How does an antibody grip a surface where oily side chains sit among charged ones? That is the problem posed by this mostly helical site on a DUF982 domain-containing protein from Brucellaceae. Covering hydrocarbon generally pays, but a charge pulled away from water needs a polar partner in return.

Target sequence: MQRYRFDQKTIVVQAIVEMIKRGVPASEMDIYLSRMGPVDLDMLQQCMDEVYAYIAQEEEREQELYQDRAVA

Starting antibody Fv: VH: QVQLVQSGAEVKKPGSSVKVSCKASGYTNRLAIIEWVRQAPGQGLEWMGIIIPFLGYIDYNQRFKGRVTITADESTSTAYMELSSLRSEDTAVYYCAREGLRNAYESALWGQGTLVTVSS VL: DIVMTQTPLSLSVTPGQPASISCRSSQSLLYGDVVDVLHWYLQKPGQSPQLLIYEASNRASGVPDRFSGSGSGTDFTLKISRVEAEDVGVYYCMQDLNFKYTFGQGTKLEIK

The predicted pose of the binder on its target:
């Protein structure tokens, strides 16, 4: 059983990305990480905001490009 | 329409290096998650490493003992894999593969593969 | 490292008959009591690998329903209910826990 400290940005962001791949809802991520080790909750929230903003930008860009190609 | 396009085949001598490129194009031109996989002739798939550029995350299969370097250039939507100190056993087709951050399996793409031949 | 072991390594099947491929992992692939992170790929002759089944049992887009995946933890199975000529190729199981990926050895499927 590996224990983590979730007080470094890279470790926290990696954990968020894996939780997203596995279908963990954003509302449960703090609880899920806390079971694995100590969590800096302010850093967790900041990292979640960054990851989900990146994902939202990718989805918006893909939608715009898809609509342009469908019209052509 | 959406694709990963890899650089062309290469013939290399033992002890040299090779750098294979992988460019994402189309409406999903961001790299997101890129992994590298190789396949020696008549053999199975072997994972080499992964890069997630916006995280600054890189990891490698330790079997290569530091001979692999994976990099990315988001401005050109291109990932690179460099394998150094080439041996004849490194003759293989090298693939890149892309996954999105959400719906990773629905958005998975593979490049066409790059044959690298290492011979004296 | 997680070792993935496939059996059989080669399979010769009469068209229309079922096929079954087993994959066993050296460690449980169940992520956090949520999902088994075991996937199946098909590499048709001369092609790049393509995803068939993700997370043990979900068919990828465009994959016919004659393909099914099952299992949990360390033991997983890919089944083809009726093999067709287009199913020829090499089948790989793969796991992607902790961004560290490993493949099984592959199972070559041929038509008798």
């Amino acid at each position: 059983m590996q224990r983590y400290r979730f007080d470094q940005k890279t470790i926290v962001v990696q954990a968020i990305v894996e939780m997203i791949k596995r279908g963990v809802p954003a509302s449960e991520m703090d609880i899920y990480l806390s079971r694995m080790g100590p969590v800096d909750l302010d850093m967790l929230q900041q990292c979640m905001d960054e990851v989900y903003a990146y994902i939202a930008q990718e989805e918006e860009r893909e939608q715009e490009l898809y609509q342009d190609r469908a019209v052509a | 329409q959406v694709q990963l396009v890899q650089s062309g085949a290469e013939v290399k001598k033992p002890g040299s290096s090779v750098k294979v490129s992988c460019k994402a194009s189309g409406y999903t031109n961001r790299l997101a998650i890129i992994e590298w996989v190789r396949q020696a002739p008549g053999q199975g798939l072997e994972w080499m490493g992964i890069i997630i550029p916006f995280l600054g995350y890189i990891d490698y299969n330790q079997r290569f003992k530091g001979r692999v370097t994976i990099t990315a250039d988001e401005s050109t939507s291109t990932a690179y894999m460099e394998l150094s100190s080439l041996r004849s056993e490194d003759t293989a087709v090298y693939y890149c593969a892309r996954e999105g951050l959400r719906n990773a399996y629905e958005s998975a793409l593979w490049g066409q593969g790059t044959l690298v031949t290492v011979s004296s | 490292d997680i070792v993935m072991t496939q059996t059989p390594l080669s399979l010769s099947v009469t068209p229309g008959q079922p096929a079954s491929i087993s994959c066993r992992s050296s460690q449980s692939l169940l992520y956090g009591d949520v999902v088994d992170v075991l996937h199946w790929y098909l590499q048709k002759p001369g092609q790049s690998p393509q995803l068939l089944i993700y997370e043990a049992s979900n068919r990828a887009s465009g994959v016919p329903d004659r393909f099914s995946g099952s299992g949990s933890g360390t033991d997983f199975t890919l089944k083809i209910s009726r093999v067709e000529a287009e199913d020829v190729g090499v089948y790989y199981c793969m796991q992607d826990l902790n961004f560290k990926y490993t493949f099984g050895q592959g199972t070559k499927l041929e038509i008798k």

All structures and outcomes here come from computation, and none from experiment. Binder residues are marked HC (heavy chain) or LC (light chain), and unmarked residues belong to the target. Numbering is sequential along each chain. Each trial modifies the running best and is compared with it.

## Trial 1: HC Y27R + HC R30H

What happens when CDR-H1 gains one arginine and loses another?

Prediction: The pair is computed to be neutral. HC Tyr27 rests against target Leu65, which arginine only grazes. HC His30 keeps contact with Glu58 but gives up the salt bridge, so neither lost interaction seems decisive. The starting design stays.

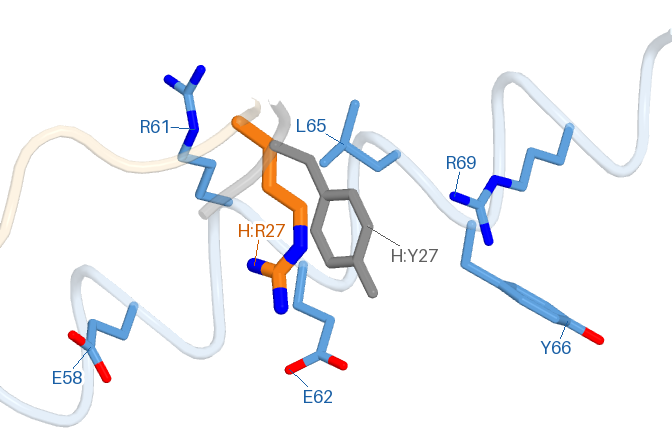
HC Y27R near Glu62 and Leu65, with the old side chain gray, the new one orange and target residues blue. Throughout, dashed lines are the polar contacts of just the one model drawn; the description keeps to bonds found in a majority of the models.

## Trial 2: HC L55A

How does trimming a CDR-H2 leucine to alanine fare?

Prediction: The replacement is computed to be favorable and becomes the running best. Leucine packs against target Val13 and Val17, whereas alanine only brushes Thr10 and Val13. Meanwhile, HC Arg30 gains contact with Tyr54. Removing bulk may let the neighboring loop settle closer.

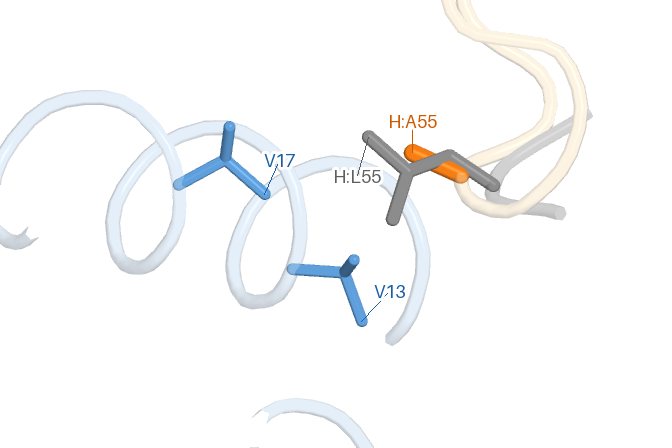
HC L55A beside target Val13 and Val17.

## Trial 3: HC E99D

Does the length of this CDR-H3 acid matter?

Prediction: Shortening it is computed to make little difference, so glutamate stays. Both acids form a salt bridge with target Lys21, suggesting that either reach suffices. LC Tyr101 loses its hydrogen bond to that lysine at no evident cost.

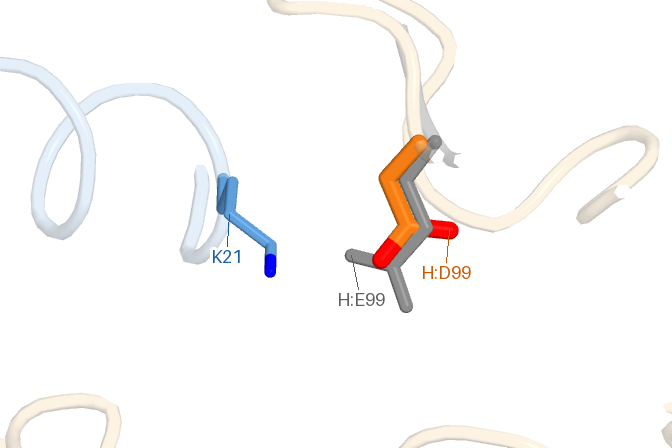
HC E99D beside target Lys21.

## Trial 4: LC F99R

What if a CDR-L3 phenylalanine becomes arginine?

Prediction: The computed effect is negligible, and phenylalanine remains. Its ring lies across target Gln14, Val17 and Glu18, while arginine keeps only Gln14. The bond from LC Tyr101 to Lys21 also goes, but HC Leu101 picks up Val17, which may compensate.

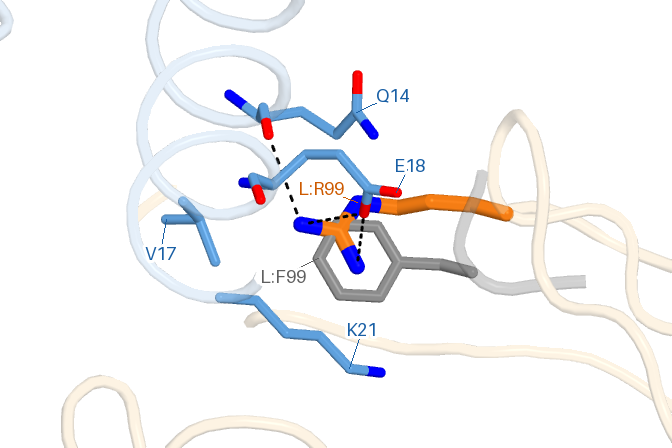
LC F99R with target Gln14, Val17, Glu18 and Lys21.

## Trial 5: HC R102H

How does histidine compare with arginine in CDR-H3?

Prediction: The two are computed to be about equal, and arginine is retained. Both lean on target Ile55, but only arginine pairs with Glu59. That salt bridge may add little because water competes for both charges.

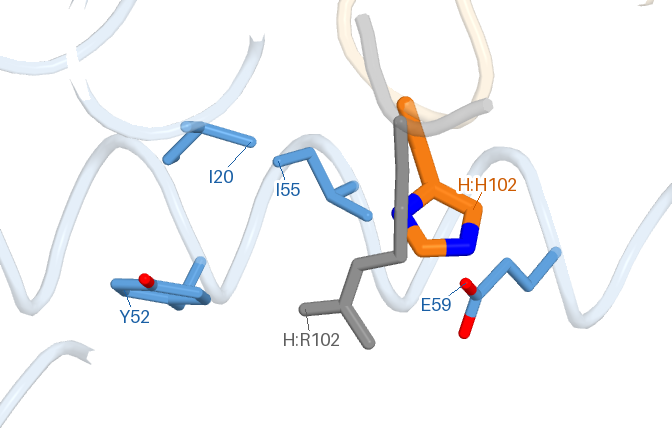
HC R102H near target Ile55 and Glu59.

## Trial 6: LC V37Q

What does glutamine do in place of a CDR-L1 valine?

Prediction: It is computed to be strongly unfavorable and is dropped. Valine sits against target Arg22, and glutamine keeps that contact while adding a hydrogen bond. The contacts do not explain the penalty, though a longer, polar side chain may be hard to accommodate here.

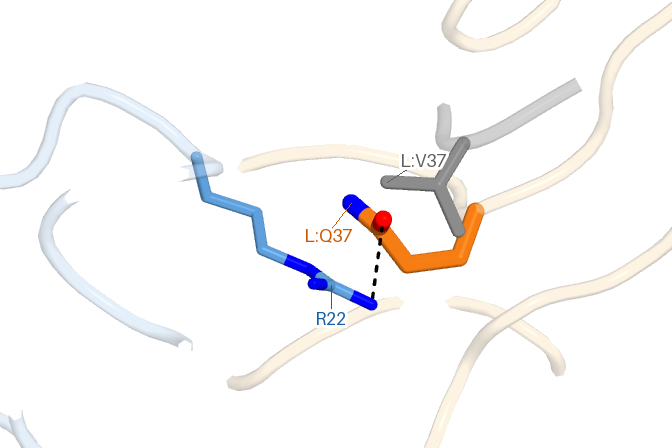
LC V37Q beside target Arg22.

## Trial 7: LC D96Y + LC Y101G

What follows when CDR-L3 trades an acid for tyrosine, and a tyrosine for glycine?

Prediction: The combination is computed to be highly unfavorable and is discarded. In the running best, LC Asp96 forms salt bridges with target Lys21 and Arg22, plus a backbone hydrogen bond with Arg22. LC Tyr101 hydrogen-bonds to Lys21. The variant cannot be placed reliably, so its contacts are unknown. Because earlier trials tolerate losing the tyrosine's bond, suspicion falls on the acid, but neither replacement is tested alone.

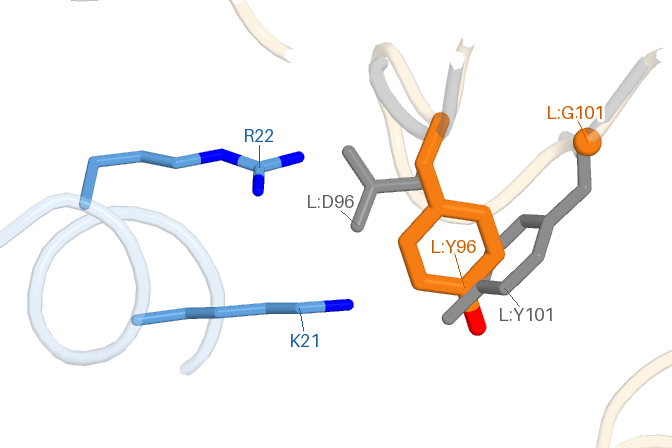
LC D96Y + LC Y101G laid onto the earlier design's pose, beside target Lys21 and Arg22.

## Trial 8: HC L101V + LC G32L

How about less bulk in CDR-H3 and more in CDR-L1?

Prediction: Together these are computed to be favorable, and both carry forward. HC Val101 keeps leucine's contacts with target Tyr54 and Ile55 and adds Val17. Where LC Gly32 scarcely reaches Tyr32, leucine packs against both Tyr32 and Met36. LC Asn98 gains a backbone hydrogen bond with Gln14, while LC Tyr101 loses its bond to Lys21. Broader hydrophobic coverage plausibly helps, though the credit cannot be divided.

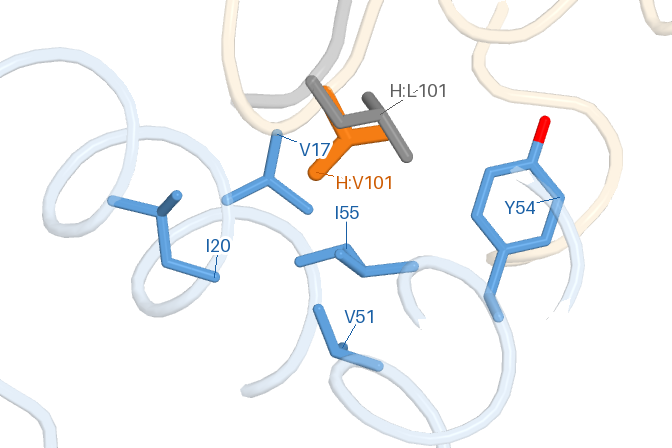
HC L101V among target Val17, Ile20, Tyr54 and Ile55.

## Trial 9: HC L31A

What comes of shortening a CDR-H1 leucine to alanine?

Prediction: Alanine is computed to be favorable and joins the running best. Leucine has no lasting target contact, but alanine meets Tyr54. HC Thr28 and HC Arg30 gain backbone hydrogen bonds with Arg61 and Glu58, respectively, and HC Asn29 contacts Glu58. The loop seems to seat better, outweighing packing lost between HC Ala55 and Val13, HC Val101 and Tyr54, and HC Arg102 and Ile55.

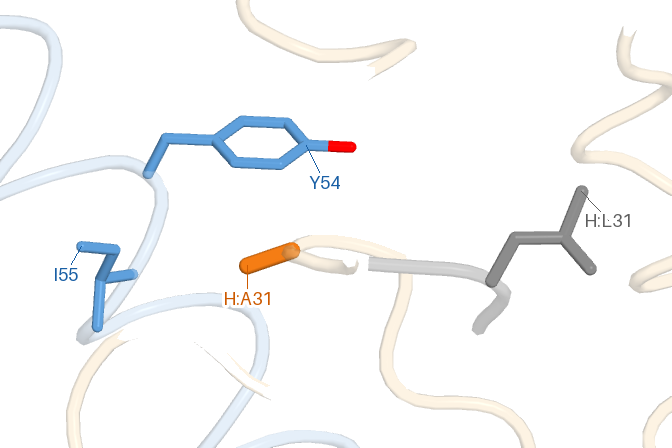
HC L31A near target Tyr54 and Ile55, with the old binder laid onto the new pose.

## Trial 10: HC N29S + HC E99R

What if a serine in CDR-H1 accompanies a charge reversal in CDR-H3?

Prediction: This variant is computed to be unfavorable and is set aside. HC Asn29 touches target Glu58 and Glu62 and hydrogen-bonds to the latter, while serine hardly reaches either. HC Arg99 forfeits the salt bridge with Lys21. Elsewhere, HC Ile33 gains contact with Lys21 and HC Thr28 loses its Arg61 bond. Either replacement could be responsible.

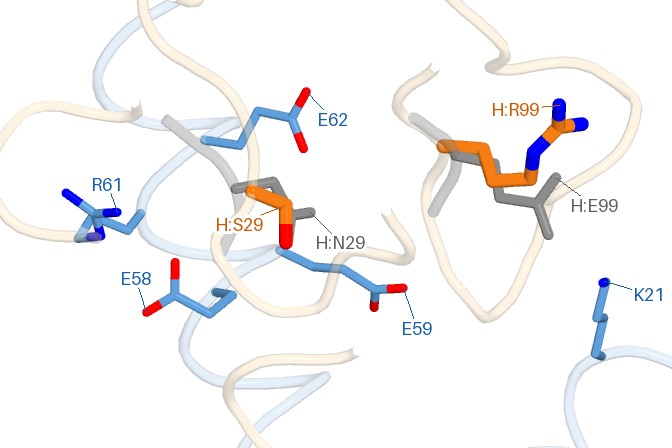
HC N29S + HC E99R with target Lys21, Glu58 and Glu62.

## Trial 11: HC V101I

Does one extra carbon in CDR-H3 register?

Prediction: Isoleucine is computed to be unfavorable, so valine stays. Both contact target Val17, Ile20 and Ile55. HC Asn29 loses its packing against Glu58, but other contacts appear, including a salt bridge from HC Arg98 to Glu62. These shifts offer no clear explanation, although the space may simply suit valine.

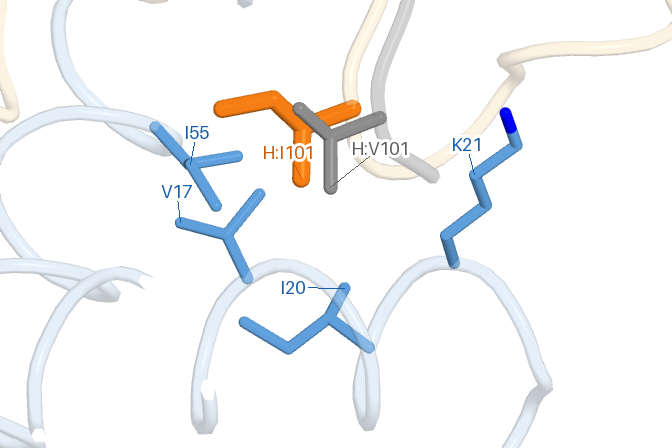
HC V101I among target Val17, Ile20, Lys21 and Ile55.

## Trial 12: HC Y57F

What is this CDR-H2 hydroxyl worth?

Prediction: Removing it is computed to be neutral, and tyrosine remains. Either ring lies against target Gln14, suggesting that the contact does not depend on the hydroxyl.

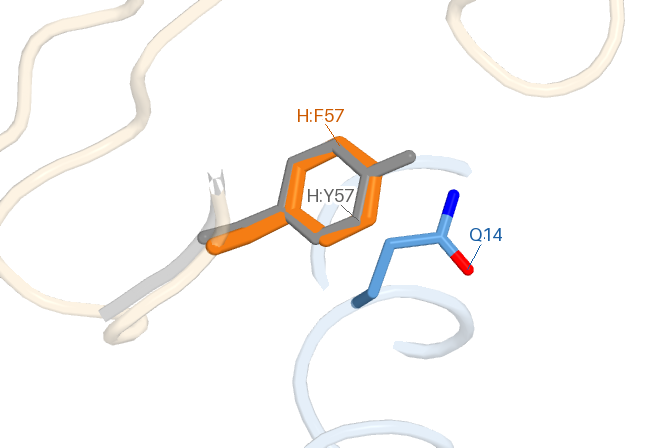
HC Y57F beside target Gln14.

## Trial 13: HC Y27N

How does a small amide compare with this CDR-H1 ring?

Prediction: Little change is computed, leaving the running best intact. Tyrosine now rests on target Glu62, whereas asparagine only skims Arg61 and Leu65. As in the first trial, the ring appears dispensable.

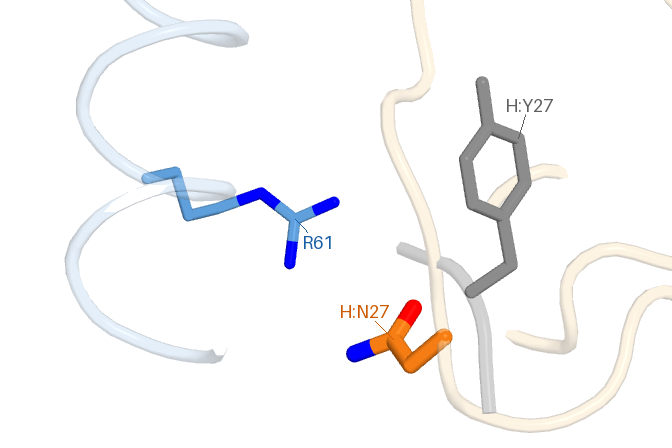
HC Y27N near target Arg61, with the old binder laid onto the new pose.

## Trial 14: LC V37A

What if this CDR-L1 valine shrinks?

Prediction: Alanine is computed to be roughly equivalent and is not adopted. It gives up most of valine's contact with target Arg22. Set beside the glutamine result, this suggests that avoiding length or polarity matters more here than touching the arginine.

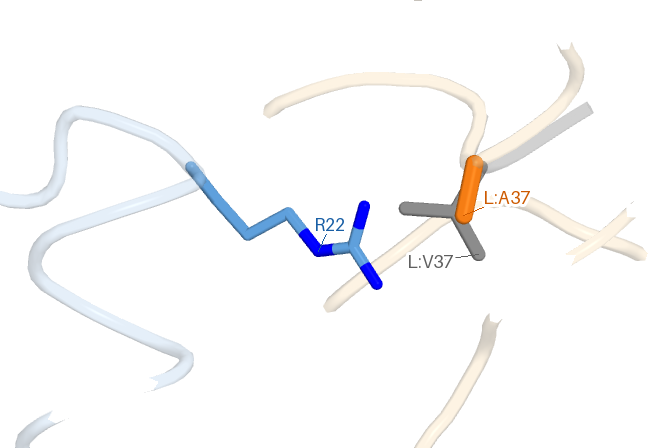
LC V37A beside target Arg22.

## Trial 15: HC N29L + HC R30T

How do leucine and threonine fare as CDR-H1 neighbors?

Prediction: They are computed to be unfavorable, and neither is kept. HC Leu29 loses asparagine's hold on target Glu58 and Glu62. HC Thr30 retains Tyr54 but lacks arginine's contacts with Glu58 and Arg61, and HC Thr28 loses its backbone bond. New packing elsewhere and removal of a like charge near Arg61 apparently cannot compensate.

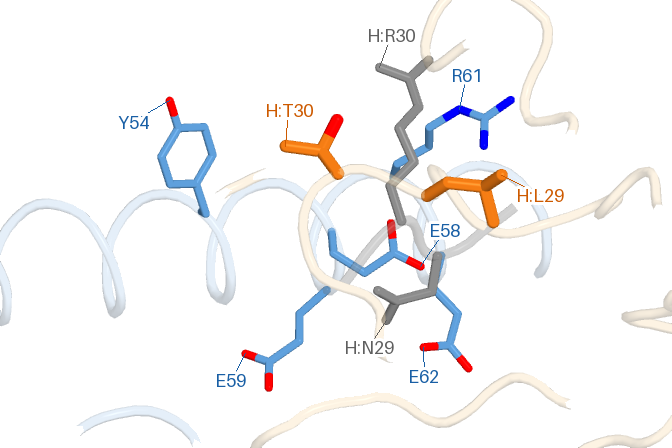
HC N29L + HC R30T near target Tyr54, Glu58, Arg61 and Glu62.

## Trial 16: HC I33Q + LC V35E

What happens when hydrophobic residues in CDR-H1 and CDR-L1 turn polar?

Prediction: The computed outcome is about level, so the running best stands. HC Gln33 hydrogen-bonds to target Lys21, which isoleucine merely grazes. LC Glu35 loses most of valine's contact with Arg22 and forms no salt bridge, while HC Val101 loses Ile20. Gains and losses may cancel.

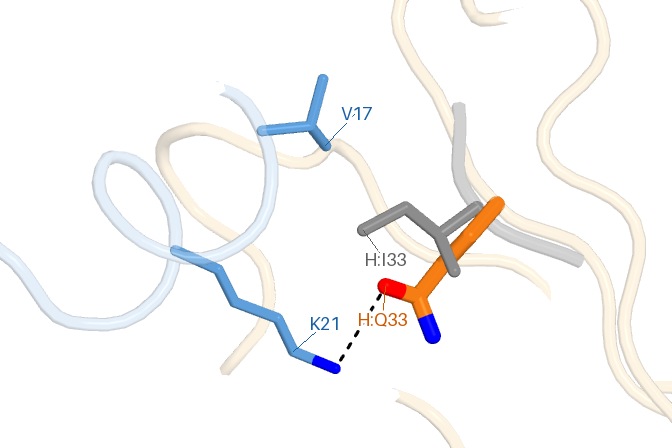
HC I33Q beside target Val17 and Lys21.

## Trial 17: LC N98H

Does histidine in place of a CDR-L3 asparagine change anything?

Prediction: The replacement is computed to be neutral and is not carried forward. Histidine preserves the backbone hydrogen bond with target Glu18 and adds packing and another hydrogen bond. These may only repay the cost of displacing water.

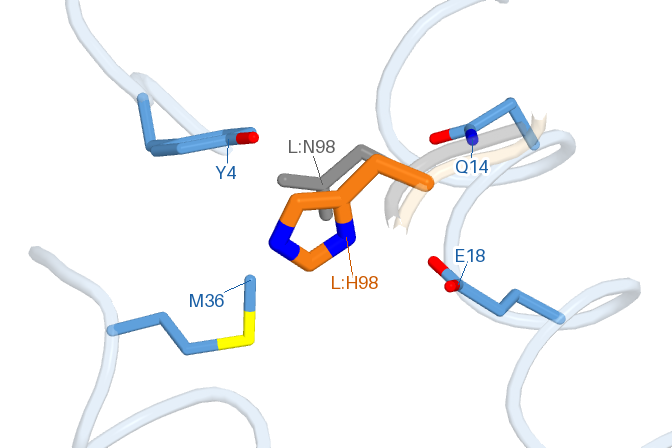
LC N98H near target Gln14 and Glu18.

## Trial 18: HC N29L

What does this CDR-H1 leucine do on its own?

Prediction: Alone, it is computed to be unfavorable, so asparagine stays. Its contacts with target Glu58 and Glu62 vanish with leucine, as do the backbone bonds of HC Thr28 and HC Arg30 and the salt bridge from LC Asp33 to Arg35. New contacts, including a bond from HC Thr28 to Glu58, seem insufficient. Leucine could therefore account for the earlier setback with HC R30T.

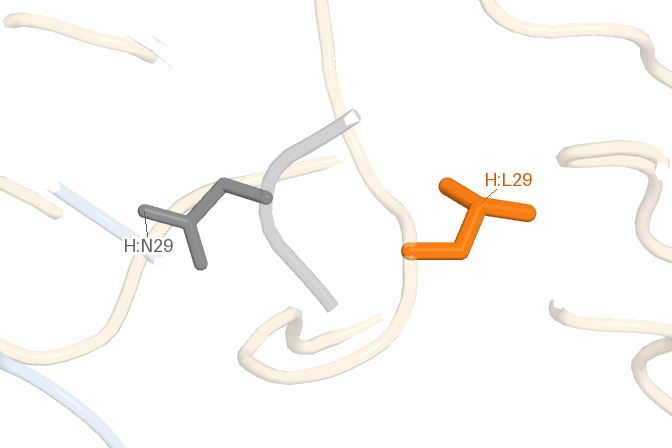
HC N29L with the old binder laid onto the new pose and no target residue close enough to draw.

## The overall best

The best design combines HC L31A + HC L55A + HC L101V + LC G32L. It is computed to be far more favorable than the start, with a confidently modelled interface.

Final sequence: VH: QVQLVQSGAEVKKPGSSVKVSCKASGYTNRAAIIEWVRQAPGQGLEWMGIIIPFAGYIDYNQRFKGRVTITADESTSTAYMELSSLRSEDTAVYYCAREGVRNAYESALWGQGTLVTVSS VL: DIVMTQTPLSLSVTPGQPASISCRSSQSLLYLDVVDVLHWYLQKPGQSPQLLIYEASNRASGVPDRFSGSGSGTDFTLKISRVEAEDVGVYYCMQDLNFKYTFGQGTKLEIK

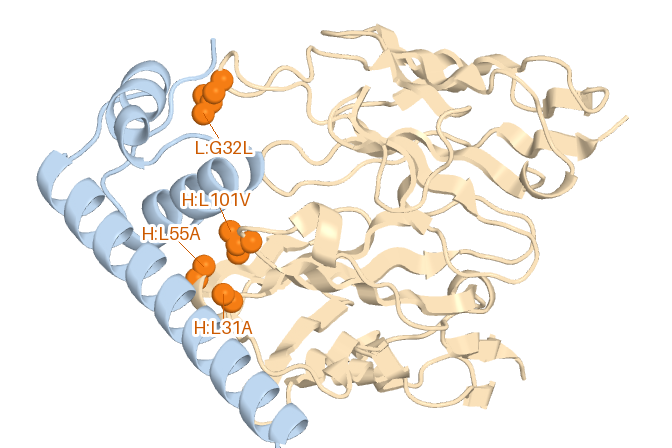
The final complex, with the target pale blue, the binder pale orange and side chains that differ from the start as orange spheres.

## What this target wants

The predictions favor acids at LC 96 and HC 99, facing the basic patch of target Lys21 and Arg22, though those charges are removed only in paired trials. They also favor hydrophobic coverage: valine at HC 101 against Val17, Ile20 and Ile55, together with leucine at LC 32 against Tyr32 and Met36. Small side chains suit HC 31 and HC 55, and asparagine at HC 29 appears to anchor CDR-H1 beside Glu58 and Glu62.

They argue against glutamine at LC 37, leucine at HC 29, isoleucine at HC 101, and losing LC Asp96 and LC Tyr101 together. HC 27, HC 57, HC 102 and LC 99 tolerate the alternatives tried. Across this site, predicted binding seems to gain more from side chains that fit than from extra hydrogen bonds alone.